User: The target is 7,8-dihydroneopterin aldolase from the Terrabacteria group.

Target sequence: MTQHHDRVRIQGLRLNCIIGLNEWERLVQQEVLIDITLHVDTRKAGESDDVSDTVNYRTVAKKVIEHVTGSRYKLVEALAENIARLSLEEPGAVAVEVSVRKPGAVRNADAVGVDITRRRAS

Starting nanobody: EVQLVESGGRLVRTGGSLRLSCAASGSIDSILMVGWFRQAPGKEREVVALILWDTGRTWHADFVKGRFTISRDNAKNTVYLQMNSLKPEDTAVYYCAAQDEDTEEKYWGQGTQVTVSS

Predicted starting complex, target first:
Amino acid sequence: MTQHHDRVRIQGLRLNCIIGLNEWERLVQQEVLIDITLHVDTRKAGESDDVSDTVNYRTVAKKVIEHVTGSRYKLVEALAENIARLSLEEPGAVAVEVSVRKPGAVRNADAVGVDITRRRAS
Amino acid sequence: EVQLVESGGRLVRTGGSLRLSCAASGSIDSILMVGWFRQAPGKEREVVALILWDTGRTWHADFVKGRFTISRDNAKNTVYLQMNSLKPEDTAVYYCAAQDEDTEEKYWGQGTQVTVSS
């Protein structure tokens, strides 16, 4: 990140969904760990003390929780991409960092996963 | 390698109950999940229930929901299938199978016969 932006964090979402390519993984729900960091400018909300000027992280969290718990992605990359897309629907978010982890997916690792960064176009 | 030994299959009457056991040994550290499968004469093998080895999360096929329950005992490295309200249609050879996370290999037990009489 080369630009100076404030950050709003939603961290430690533990959700269950269908995830993975394995034929048996298509049947049984697994836990995923999700972190979301929204890149925003909080200066206007801090100056105005006006709720219409703030980023609504509760709306983002609710959208993500609903989407993920009903999802059946094969790849953690696809899950992460769609979380980023939903997060960037929030007005005022200029970029998002998304982390998705699958605990216990590789022997001797605590978790494996993906970290992505996506920016709003324009 | 993983070895799986099933036990508990026998003849039971319609409406009866039976518990199958699957003892796992060998290189069990990389097991992703374990399942029970069944095969009736002249039919294809079908999945009955699955359990994630580490978390214990389960799945049951619709044709056994409410009647069969998969479970595990981590201290004994054993997976169970509790079978209640048995029907003649449940007659089959029941197999335990494990899927290795690292290699994606499947390991199968020898099978245990369950016969449900009217």

All structures and effects here come from comparing computer predictions, and none is measured.

What does L52->W in the binder's CDR2 do, numbering each chain sequentially?

Expert: It is predicted to diminish binding. L52 rests against the target's V28, whereas the tryptophan mutant cannot be placed reliably. The large indole may not fit there.

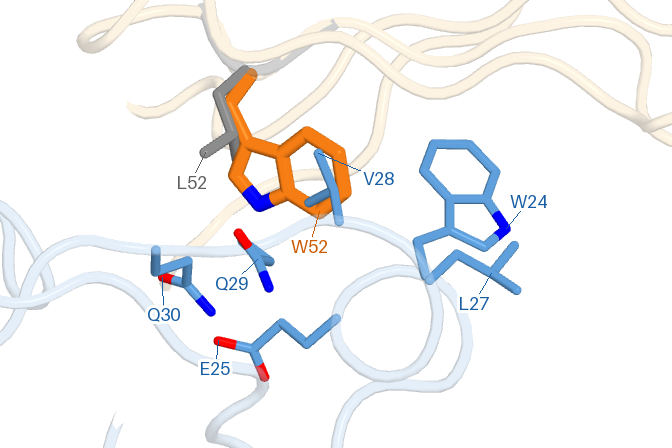
L52->W overlaid on the earlier pose near target V28, with the old side chain gray, the new one orange and target residues blue. Dashes in these pictures mark polar contacts in a single prediction; the text goes by what most predictions agree on, which may be fewer bonds.

User: What about R57->A in CDR2?

Expert: This mutant comes out ahead in the prediction and becomes the running best. R57 hydrogen-bonds to the target's N16 and Q29 backbone and lies against V28 and Q29, which alanine only grazes. Lost contacts do not explain a gain, though accommodating the long, charged arginine may carry a cost.

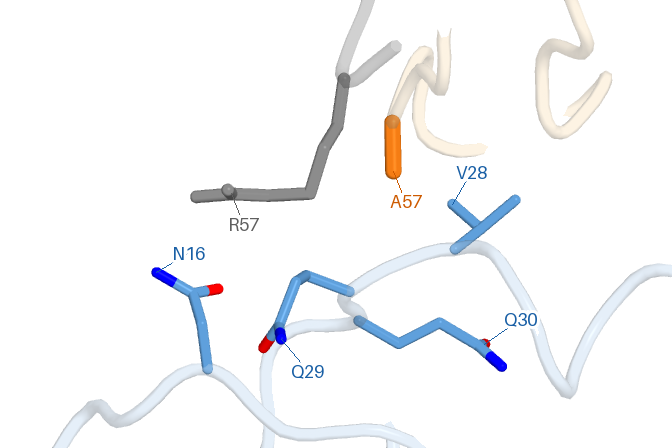
R57->A beside target N16, V28 and Q29.

User: Keeping A57, what happens with M33->Y in CDR1 and W53->D in CDR2?

Expert: The pair is expected to reduce affinity sharply. M33 nestles against target W24, E25 and V28, while W53 brushes target R107. The mutant has no dependable pose, and neither change can be blamed alone.

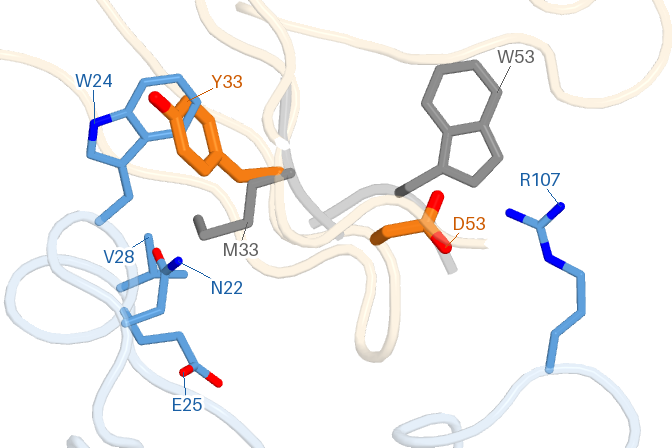
M33->Y and W53->D overlaid on the earlier pose near target W24, E25, V28 and R107.

User: And M33->Y with D29->Y, both in CDR1?

Expert: This mutant falls far behind in the prediction. D29 only skims target R107 beforehand, and the new contacts are uncertain. Both pairs share M33->Y, which suggests, without isolating it, that a rigid ring fits poorly where flexible methionine sits.

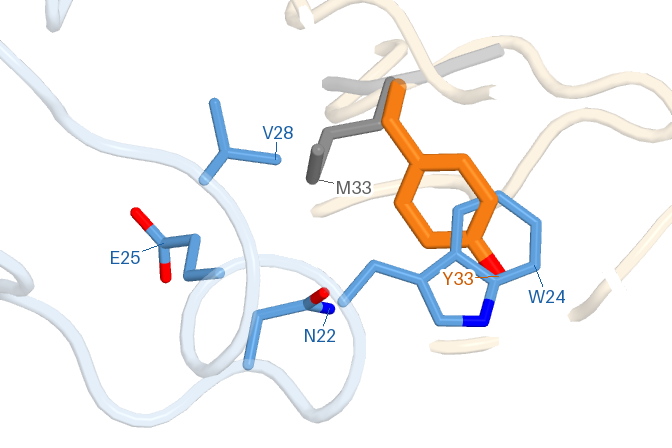
M33->Y overlaid on the earlier pose near target W24, E25 and V28.

User: How does W59->V in CDR2 fare?

Expert: A large drop in binding is predicted. W59 covers the target's L27 and V28, and with valine no convincing arrangement emerges. Valine is probably too small to span this hydrophobic patch.

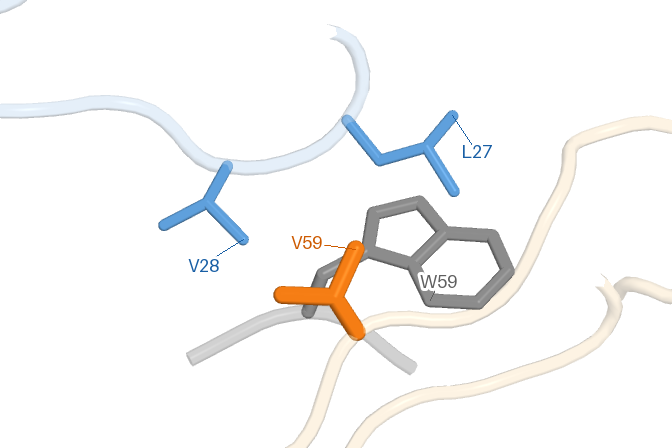
W59->V beside target L27 and V28.

User: What about G35->V in CDR1 with W59->P?

Expert: Affinity is expected to fall steeply. G35 lies just within reach of target W24, and W59 meets target L27 and V28, but the mutant's placement is unresolved. Proline removes the aromatic surface and may distort the backbone, while valine could crowd W24.

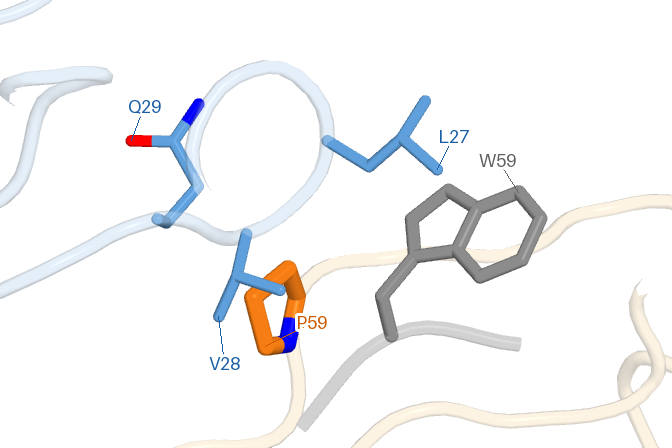
W59->P overlaid on the earlier pose near target L27, V28 and Q29.

User: What does D29->F do alone?

Expert: Predicted binding is essentially unchanged, so D29 stays. Phenylalanine leans on target R107, which aspartate hardly reaches, but the added contact brings no evident advantage.

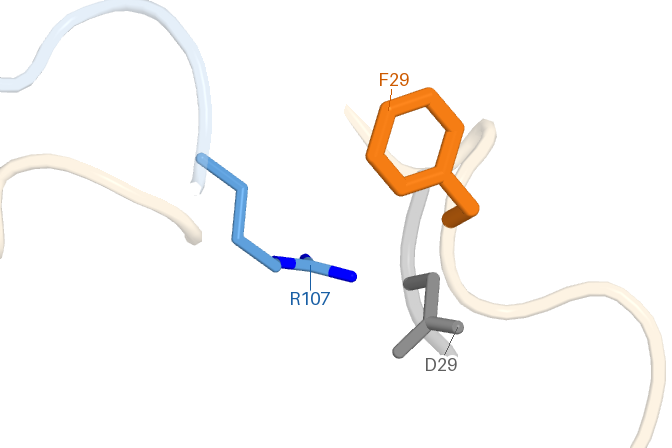
D29->F beside target R107.

User: How about L50->Y and T55->L, both in CDR2?

Expert: Together they are predicted to diminish binding greatly. L50 sits among target W24, L27 and V28, and T55 touches target G104. The mutant yields no trustworthy pose. Tyrosine may overfill the leucine's space, but either change could be responsible.

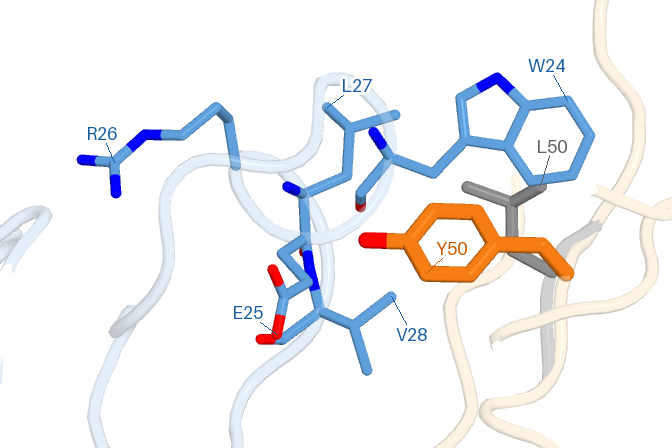
L50->Y overlaid on the earlier pose near target W24, L27 and V28.

User: And D54->L in CDR2?

Expert: It is expected to enhance affinity, and L54 joins A57 in the running best. Aspartate forms a salt bridge with target R107. Leucine gives that up but lies against both R107 and neighbouring V106. Covering nonpolar surface may be worth more here than a charge pair that competes with water.

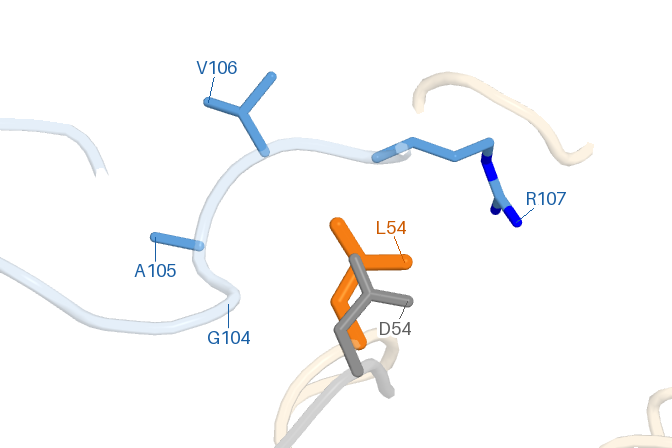
D54->L beside target V106 and R107.

User: On that background, what does L50->V do?

Expert: The mutant comes out behind in the prediction. Valine keeps contact with target W24 and V28 but loses L27, suggesting that leucine's reach matters. Elsewhere, binder L52 gains contact with V28, binder M33 loses it, and binder Q99 loses its hydrogen bond to target N22.

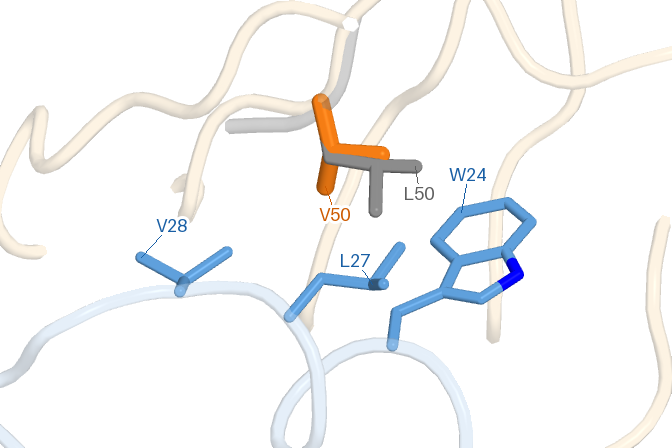
L50->V beside target W24, L27 and V28.

User: What about Q99->R in CDR3?

Expert: It comes out about level in the prediction, so Q99 remains. Arginine still lies against target N22 and W24, trading the N22 hydrogen bond for a salt bridge to E23. The backbones of binder I28 and I31 gain hydrogen bonds to target R107, and binder L52 meets target V28, while binder L54 loses target V106. These shifts may cancel.

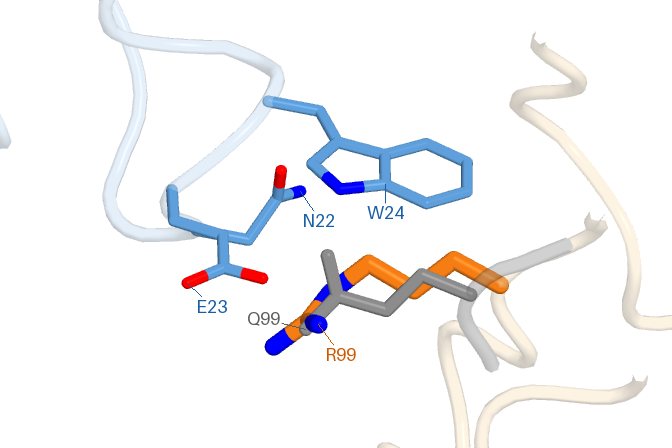
Q99->R beside target N22, E23 and W24.

User: How do A57->V and W59->Y fare together?

Expert: They are expected to reduce affinity substantially. V57 settles against target V28, which alanine only grazes, but Y59 keeps target L27 and loses V28. Binder L52 also gains V28, and binder L54 loses target V106. The smaller ring may cover too little, consistent with W59->V, though its effect is not isolated.

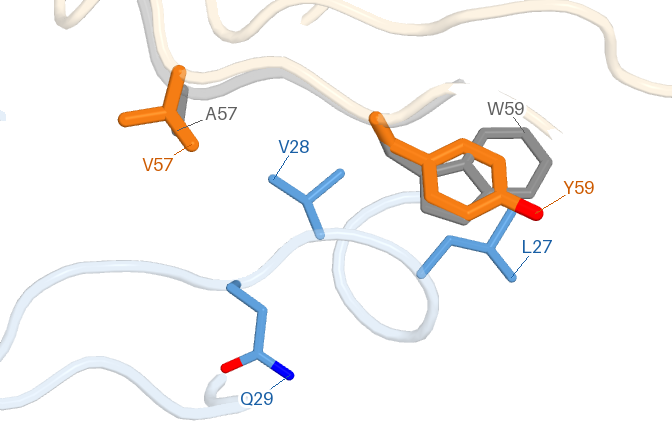
W59->Y and A57->V beside target L27, V28 and Q29.

User: And W53->F?

Expert: That change is predicted to diminish binding. Tryptophan has only a glancing contact with target R107, and phenylalanine has no persistent contact at all. So small a difference does not readily explain the result.

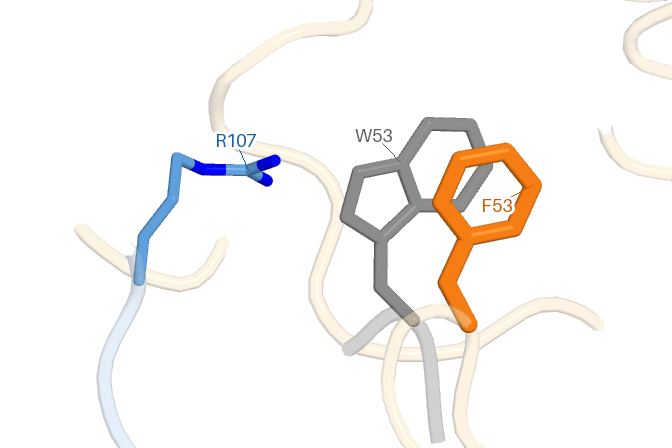
W53->F near target R107.

User: What does Q99->Y do?

Expert: Expected affinity holds roughly steady, and the change is not kept. Tyrosine stays against target N22 and W24 without glutamine's hydrogen bond, so that bond appears dispensable.

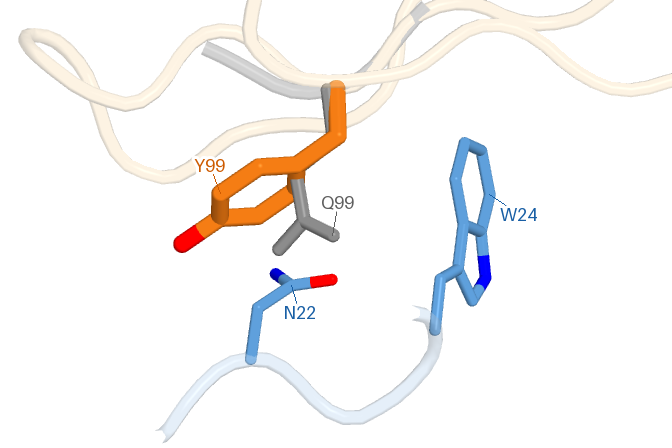
Q99->Y beside target N22 and W24.

User: What about V34->T in CDR1 with T55->L?

Expert: The prediction puts this mutant far behind. Position 34 loses its faint contact with target W24. L55 reaches target P103 as well as G104, but binder L54 loses target V106. Leucine may displace its neighbour, or threonine may unsettle the nanobody's core; the pair cannot separate these possibilities.

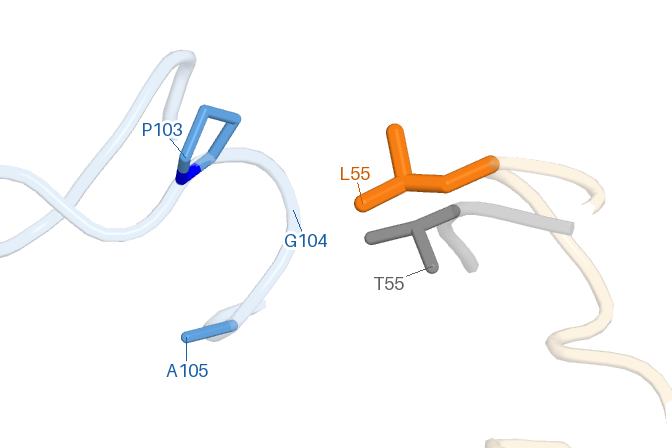
T55->L beside target P103, G104 and A105.

User: How about L52->F with T58->W in CDR2?

Expert: This pair is predicted to boost binding, and both changes enter the running best. L52 at this stage rests on target Q30, whereas F52 reaches E25 and V28 as well. Position 58 only skims V28 before and after. The contacts point to phenylalanine, perhaps filling a space too tight for tryptophan, but neither change is tested alone.

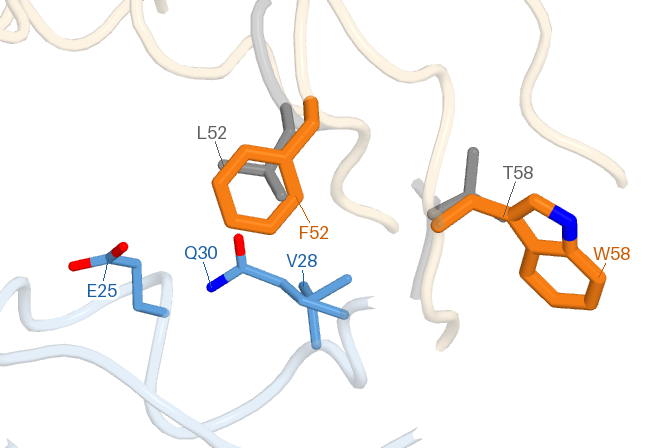
L52->F and T58->W beside target E25, V28 and Q30.

User: From there, what do I28->L in CDR1 and L50->H do?

Expert: They are expected to reduce affinity severely. I28 scarcely meets target R107, while L50 sits against target W24, L27 and V28. The mutant cannot be positioned with confidence. Polar histidine plausibly suits that greasy patch poorly, although I28->L may contribute.

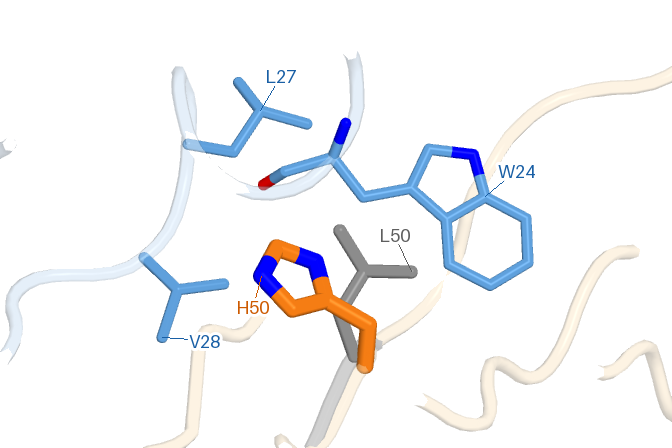
L50->H overlaid on the earlier pose near target W24, L27 and V28.

User: Which design ranks highest overall?

Expert: The one carrying L52->F, D54->L, R57->A and T58->W. It comes out far ahead of the start in the prediction, with moderate confidence in its interface.

Its sequence: EVQLVESGGRLVRTGGSLRLSCAASGSIDSILMVGWFRQAPGKEREVVALIFWLTGAWWHADFVKGRFTISRDNAKNTVYLQMNSLKPEDTAVYYCAAQDEDTEEKYWGQGTQVTVSS

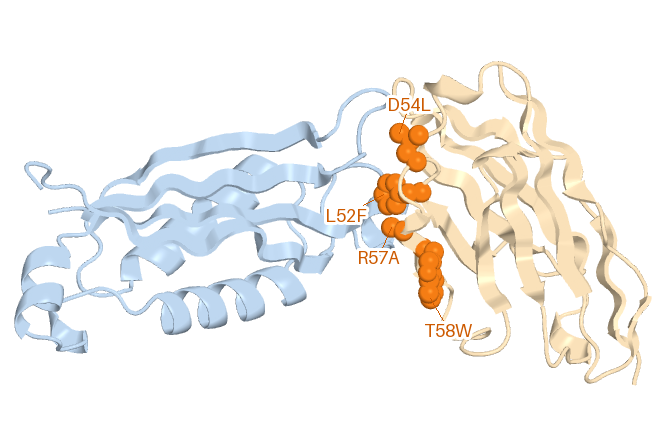
The whole final complex, with the target pale blue, the binder pale orange and side chains that differ from the start as orange spheres.

User: What does this target want from a binder?

Expert: The predictions favor closely fitted hydrophobic side chains over the target's W24, L27 and V28. Binder M33, F37, L50, A97, Q99 and K106 surround W24, with K106 also forming a salt bridge to target E23. Leucine is preferred at binder position 50 and broad tryptophan at 59. Nearby, the predictions favor small alanine over arginine at 57, and F52 together with W58.

At the target's G104 to R107 loop, they favor nonpolar leucine at binder position 54 and retaining W53. Positions 29 and 99 tolerate the single changes tried, without gain.

They argue against tryptophan at 52 and against shrinking 50 or 59. Tyrosine at 33 or 50, histidine at 50 and leucine at 55 also look unfavorable, though that evidence comes only from paired changes.